Side-chain swaps in a nanobody designed against a Pseudomonas DUF465 protein

The target was a DUF465 domain-containing protein from Pseudomonas.

Target sequence: MPVKHDLLADLKLNKEELAQHRSKDPRLHQLLDQYDNVDKEVLAAESALAADGPLRTLKERRLKVKKQIVERLRGL

Starting nanobody (VHH), numbered sequentially rather than by an antibody scheme: QVQLVESGGGLVQPGGSLRLSCAASGFTGNFPALNWYRQVPGQGLEWVTSIYFSGSTFYADSVKGRFTVSRDNPKSTVSLQMNSLKPEDTGVYYCMAVTADGKLELHWGQGTQVTVSS

Modelled complex:
């Protein structure tokens, strides 16, 4: 999925480094699953011709989850 | 292959209630979204409500507070409870599911007629 590639670029990690973090940190594992799910929801909203409100809400949620992932990786 | 079947439509008086169901088959996972649309006579297709895998729900302003969408994931069924029905709610109601099993696909039901008339 191209979103996971974009996320890796934003995190400045390769796949193997992220997998190592994920295996050692159950909370990070949860956040990455949440990111995958909301990303699929954004794609579904874009495909469904929903009103702008649902799409905006889901994109904001995706961004919030991404910020939590970044904070977790930095030890915050 | 994914199949969607709507049910629960009918004739009801203004102020009445109906409960529509959309039953999905041929899909073993959870789809990211299921949507309800309606075709009102003399108008185009109108989005009514959406429910997402996470449980998030969204409603068109015209139905907020009167309609409630819900999902029973074990039964692969989505329900639309319609309360305080008005004549302008009359139309053919369609469910549409988005699947993301490799690629995005849209799947439509056959539609169910809702008529609100005295």

All structures and binding outcomes described here were predicted by computation, and none was measured.

The first round tested N35L in the nanobody's CDR1, and predicted affinity stayed about the same. N35 had only grazed target A48, whereas leucine rested against it. A nonpolar side chain is a reasonable partner for an alanine methyl group, but the closer contact brought no evident benefit. The starting design remained the baseline, the best design so far and the parent of the next variant.

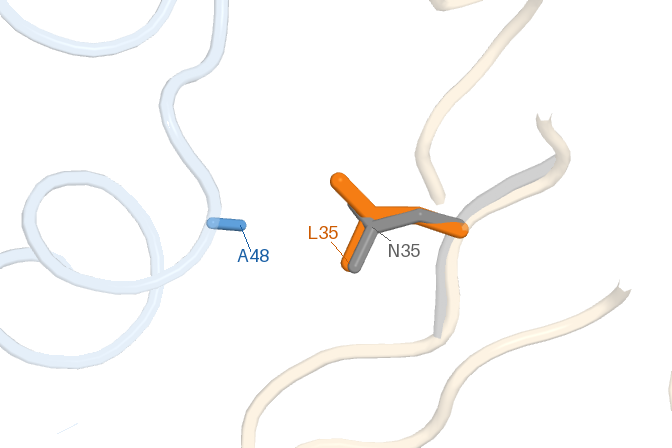
N35L beside target A48, with the old side chain in gray, the new one in orange and the target in blue. Dashes in these pictures mark polar contacts in a single prediction; some don't hold up in repeat predictions, and the text doesn't count them.

In round 2, A33L/Y52D was predicted to destabilize the complex severely and was dropped. Binder A33, in CDR1, had lain at the edge of target A44, while Y52, in CDR2, had covered target E41, A45 and L58. The variant could not be placed reliably. Aspartate would remove an aromatic surface and bring negative charge near E41, and leucine might crowd A44, but the effects of the two swaps could not be separated.

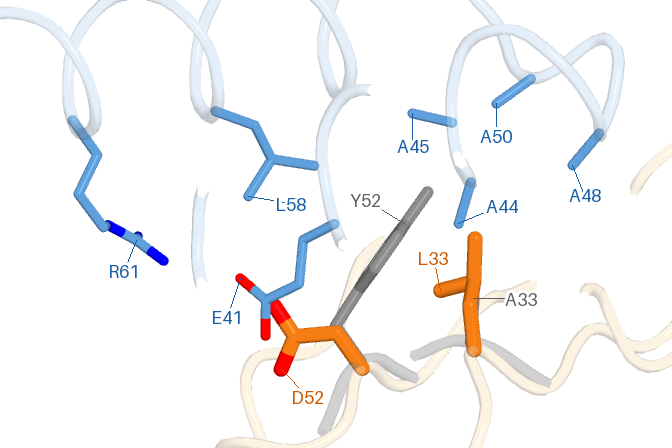
A33L/Y52D overlaid on the baseline pose, with target E41, A44, A45 and L58 among the residues drawn.

Predicted affinity decreased sharply with S54R, the CDR2 swap of round 3. The serine had been hydrogen-bonded to target E41, partly through backbone atoms, and the arginine variant had no dependable binding geometry. Although arginine complements glutamate in charge, its length probably did not suit a place where a small polar residue approached so closely. Serine was kept.

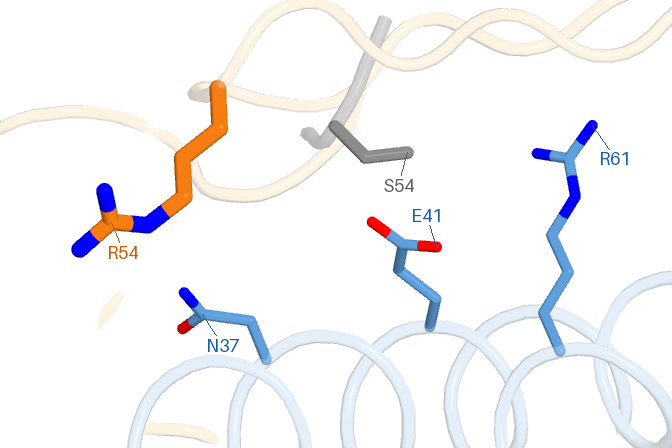
S54R with target N37, E41 and R61.

Round 4 introduced V98I in CDR3, which left the modelled interface about as good as before. Both side chains lay against target A44. The extra carbon of isoleucine found no new partner, suggesting that valine already covered this small nonpolar spot, and the swap was not adopted.

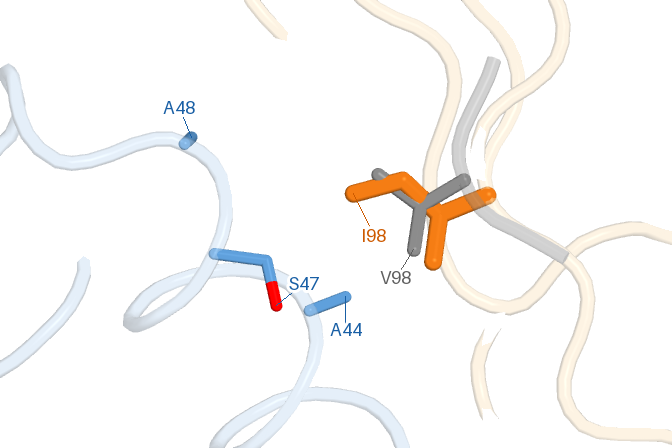
V98I with target A44, S47 and A48.

F58W, in round 5, made little difference to predicted binding. This CDR2 phenylalanine had rested on target P54 and T57. Tryptophan preserved those contacts and extended to target G53, while elsewhere binder D101 formed a salt bridge with target K40. The site appeared to accept a larger aromatic ring without rewarding it, and the baseline stood.

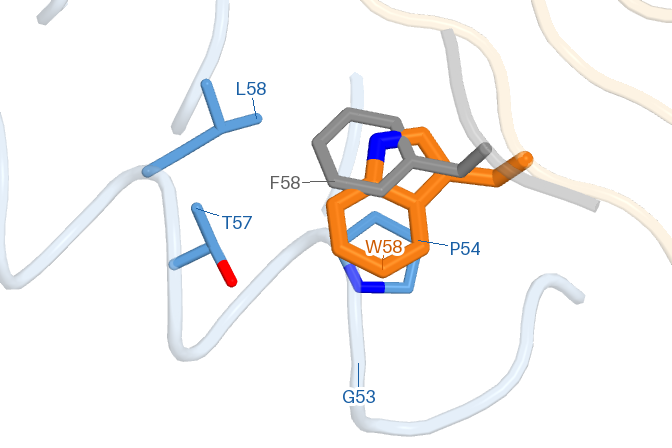
F58W with target G53, P54, T57 and L58.

With S56A in round 6, predicted affinity was essentially unchanged. Removing this CDR2 hydroxyl eliminated a hydrogen bond to target R61 and left only a glancing contact. The bond was probably worth little, as often happens when water can satisfy the same polar groups. The swap was not carried forward.

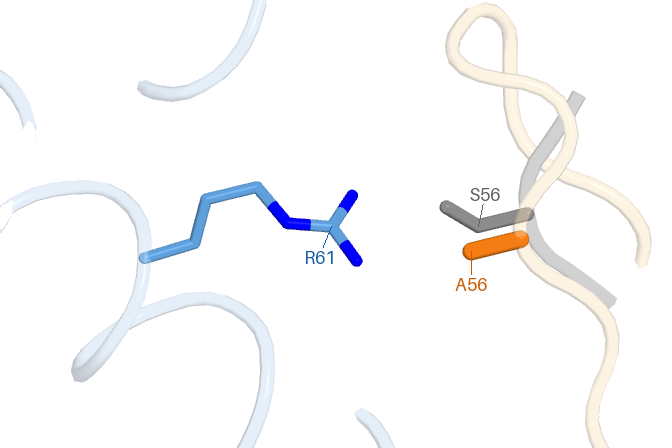
S56A with target R61.

Round 7 tested F53L, also in CDR2, which was predicted neither to boost nor to diminish binding appreciably. Phenylalanine had leaned on target N37, whereas leucine lay against target E41, and the backbone hydrogen bond to E41 persisted. One packing contact may simply have compensated for the other. Phenylalanine stayed in the baseline.

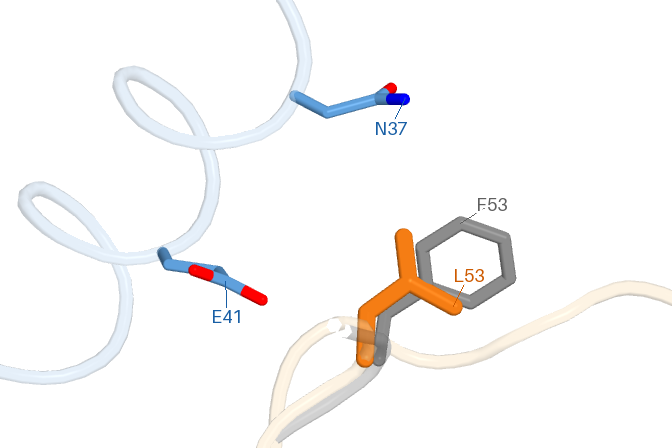
F53L with target N37 and E41.

The modelled interface deteriorated greatly with Y52S in round 8, and the swap was discarded. Tyrosine had spanned target E41, A45 and L58, but with serine no convincing pose emerged. Serine retains a hydroxyl while giving up the ring and its reach, so a hydroxyl alone appeared insufficient at this position.

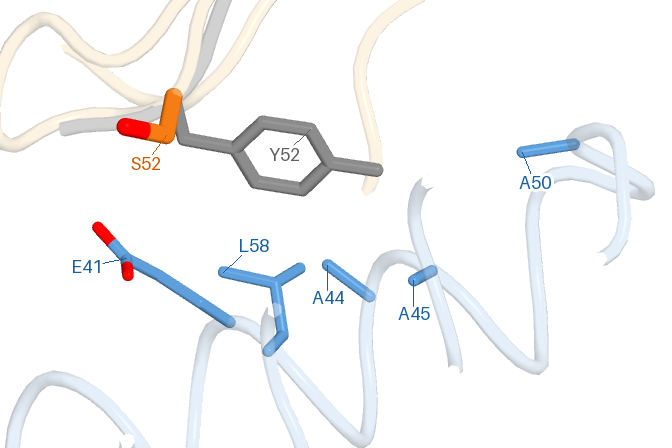
Y52S overlaid on the baseline pose, with target E41, A44, A45, A50 and L58.

In round 9, F58Y was predicted to diminish binding and was not kept. The phenylalanine ring had sat against target P54 and T57, and adding a hydroxyl left the nanobody's placement uncertain. Because the larger tryptophan had been tolerated, bulk alone was an unlikely cause. A polar group at the ring tip may have been poorly accommodated, although no reliable contacts were available to confirm this.

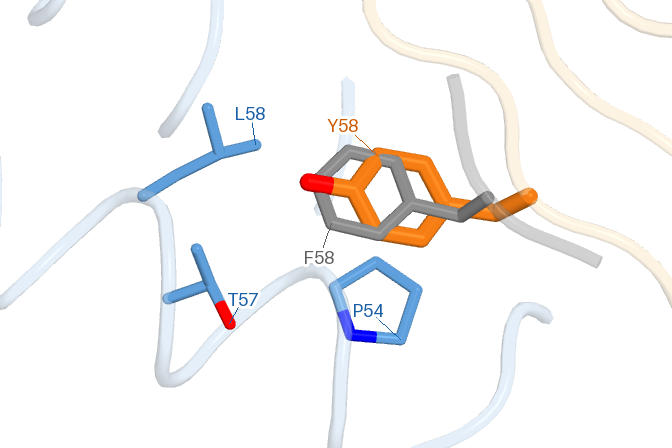
F58Y with target P54, T57 and L58.

Round 10 made F58R at the same position, and predicted affinity decreased steeply. No trustworthy arrangement replaced the ring's contacts with target P54 and T57. Aromatic faces often stack well on proline, and a flexible, charged side chain was presumably a poor substitute. The baseline retained F58.

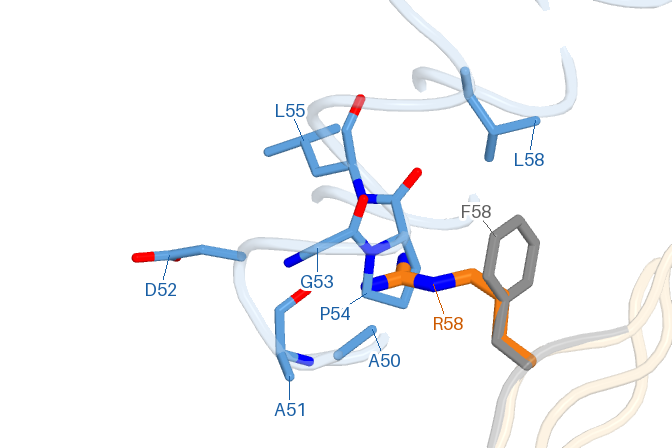
F58R overlaid on the baseline pose, with target residues including D52, G53, P54 and L58.

Y52T, in round 11, was predicted to destabilize the complex strongly and was rejected. As with serine, the variant had no well-defined position on the target. Threonine offers a little more nonpolar surface, but it was probably still much too short to bridge target E41, A45 and L58 as tyrosine had.

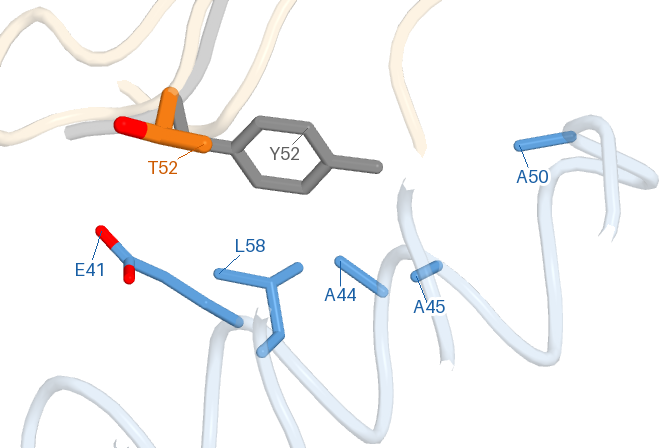
Y52T overlaid on the baseline pose, with target E41, A44, A45, A50 and L58.

Round 12 returned to CDR1 with N35S, and the modelled interface deteriorated. The variant's pose was unreliable, which the marginal contact between binder N35 and target A48 did not explain. Since leucine had been tolerated, the position may need enough volume to support neighbouring binder residues. Asparagine was retained.

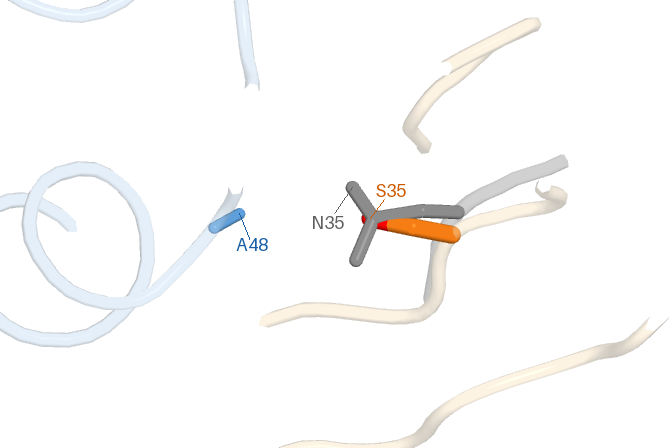
N35S with target A48.

Predicted affinity decreased in round 13 with Y52F/F53Y, and neither swap was kept. In the baseline, binder Y52 had contacted target E41, A45 and L58, while F53 had met target N37 and made a backbone hydrogen bond to E41. The variant preserved both rings and in effect moved a hydroxyl between them, yet could not be positioned with confidence. The loss at position 52, the addition at 53, or both could have been responsible.

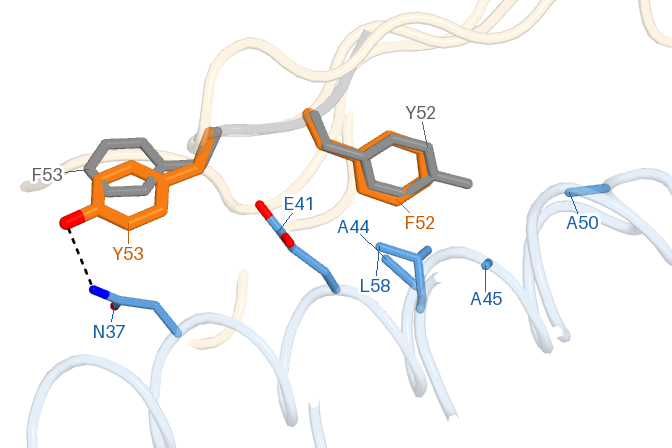
Y52F/F53Y with target N37, E41, A44, A45, A50 and L58.

Round 14 tested Y52K, which was predicted to diminish binding greatly. Lysine could in principle pair with target E41, but no credible bound arrangement was obtained. Tyrosine had also lain on the nonpolar target residues A45 and L58. Taken with the serine and threonine variants, this suggested that the site favored a broad ring over either a short polar group or a complementary charge. The starting design was still the baseline.

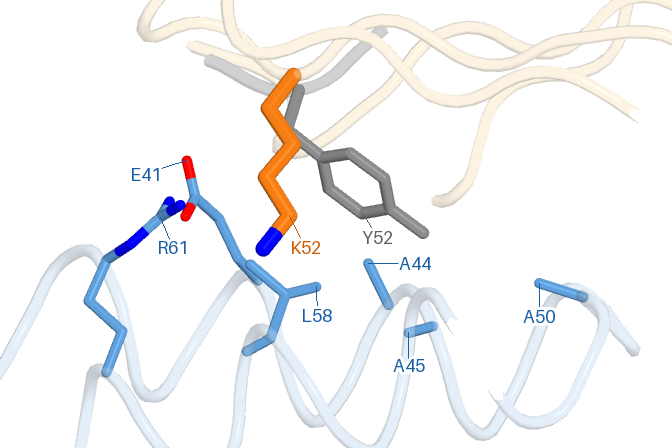
Y52K overlaid on the baseline pose, with target residues including E41, A45, L58 and R61.

In round 15, the CDR3 pair L104P/L106N was predicted to stabilize the complex. Proline maintained the contact that L104 had made with target L43. Binder L106 had scarcely reached target S47, whereas asparagine hydrogen-bonded to both its backbone and its side chain, and a salt bridge appeared between binder D101 and target K40. An amide suits the polar groups of serine, and proline may have stiffened the loop, but neither swap was tested alone. Both entered the baseline.

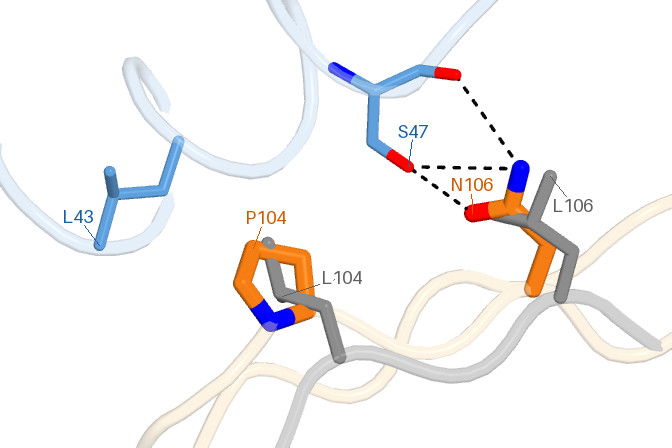
L104P/L106N with target L43 and S47.

S56W, made on this new baseline in round 16, left predicted affinity about level. The serine's hydrogen bond to target R61 gave way to contact between the indole ring and target T57. As alanine had also been neutral, binder position 56 seemed permissive of very different sizes. The swap was not retained.

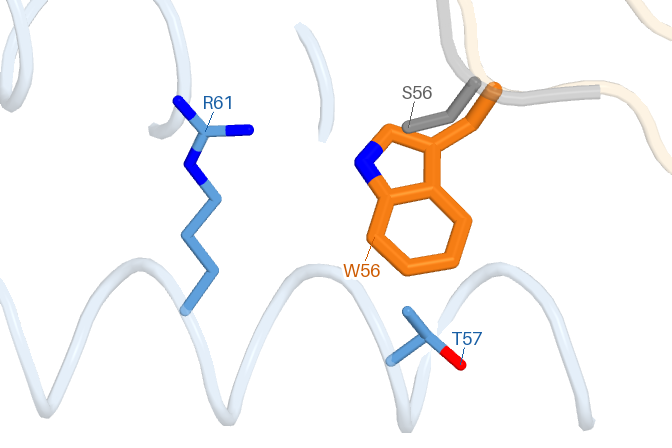
S56W with target T57 and R61.

Round 17 introduced A100V in CDR3, and the modelled interface improved. Alanine had contacted target K40, while valine reached both K40 and L43. Its branched side chain probably gave better coverage of the leucine and the hydrocarbon stem of the lysine. The gain came even though binder D101 lost its salt bridge to K40 and binder P104 lost its contact with L43. A100V joined L104P/L106N in the baseline.

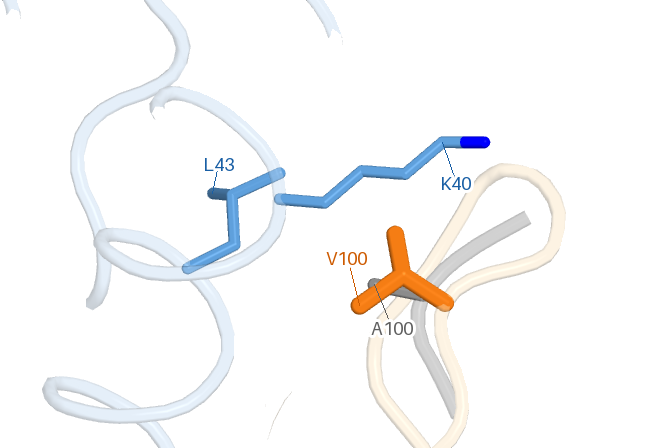
A100V with target K40 and L43.

P32V, the CDR1 swap of round 18, was predicted to boost binding and was carried forward. Proline had rested on target K40. Valine kept that contact and extended to target E41 and A44, and binder F53 also came against K40. Valine may have fitted this helical surface more closely, or removing the proline's backbone constraint may have let the loop settle.

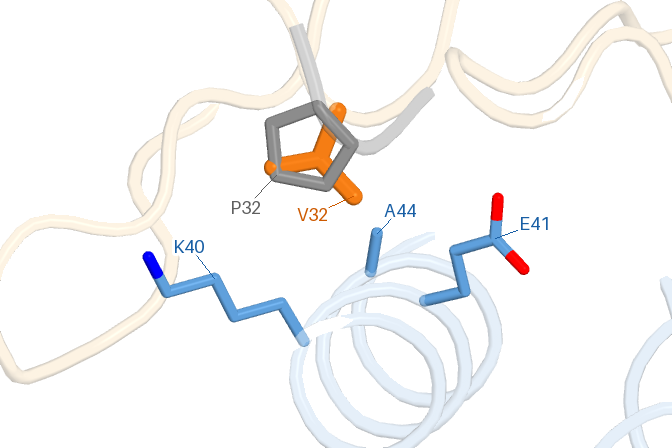
P32V with target K40, E41 and A44.

The best design overall was P32V/A100V/L104P/L106N. Its modelled interface was greatly improved over that of the starting nanobody, although it was predicted with only moderate confidence.

Final sequence: QVQLVESGGGLVQPGGSLRLSCAASGFTGNFVALNWYRQVPGQGLEWVTSIYFSGSTFYADSVKGRFTVSRDNPKSTVSLQMNSLKPEDTGVYYCMAVTVDGKPENHWGQGTQVTVSS

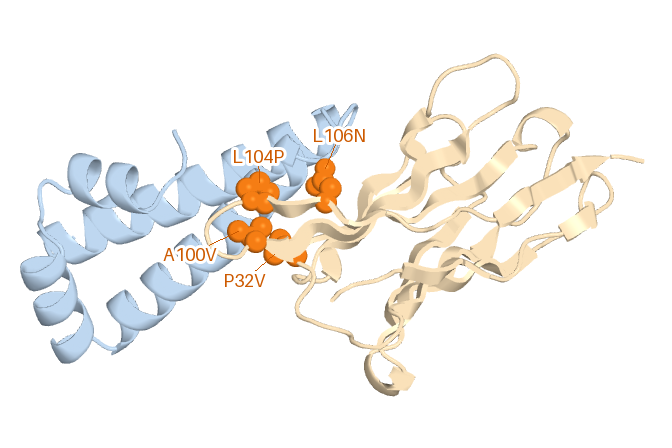
The whole final complex, with the target in pale blue, the binder in pale orange and the side chains of P32V/A100V/L104P/L106N as orange spheres.

Taken together, the predictions favored a binder that covered the target's largely helical surface, from N37 to A48 and from G53 to R61, with aromatic rings supplied by CDR2. Tyrosine was preferred at binder position 52, across target E41, A45 and L58, and every variant that replaced it fared worse. Binder position 58 suited phenylalanine or tryptophan against target P54 and T57, with the nanobody's framework W47 also resting on that proline. At binder position 54, a small serine hydrogen-bonded to target E41 was much preferred to arginine, the only alternative tried.

Around this core, the predictions favored compact nonpolar side chains in CDR1 and CDR3. Valine at binder positions 32 and 100 each helped as a single swap, and both lay against target K40 in the final model, although V100 no longer packed against target L43. Binder V98 and M96 covered target A44 and A48, respectively. Proline at 104 and asparagine at 106 were favored as a pair, with the proline finally resting on target S47 and the asparagine hydrogen-bonding to it.

The predictions argued against short polar or charged residues at binder position 52, arginine at 54, arginine or tyrosine at 58, and serine at 35. In particular, positive charge near target E41 did not make up for replacing the residues already fitted against it. Leucine at binder position 35 or 53, alanine or tryptophan at 56, and isoleucine at 98 were tolerated without predicted benefit. The modelled gains came from leaving CDR2 intact and refining the CDR1 and CDR3 contacts along the target helix from K40 to S47.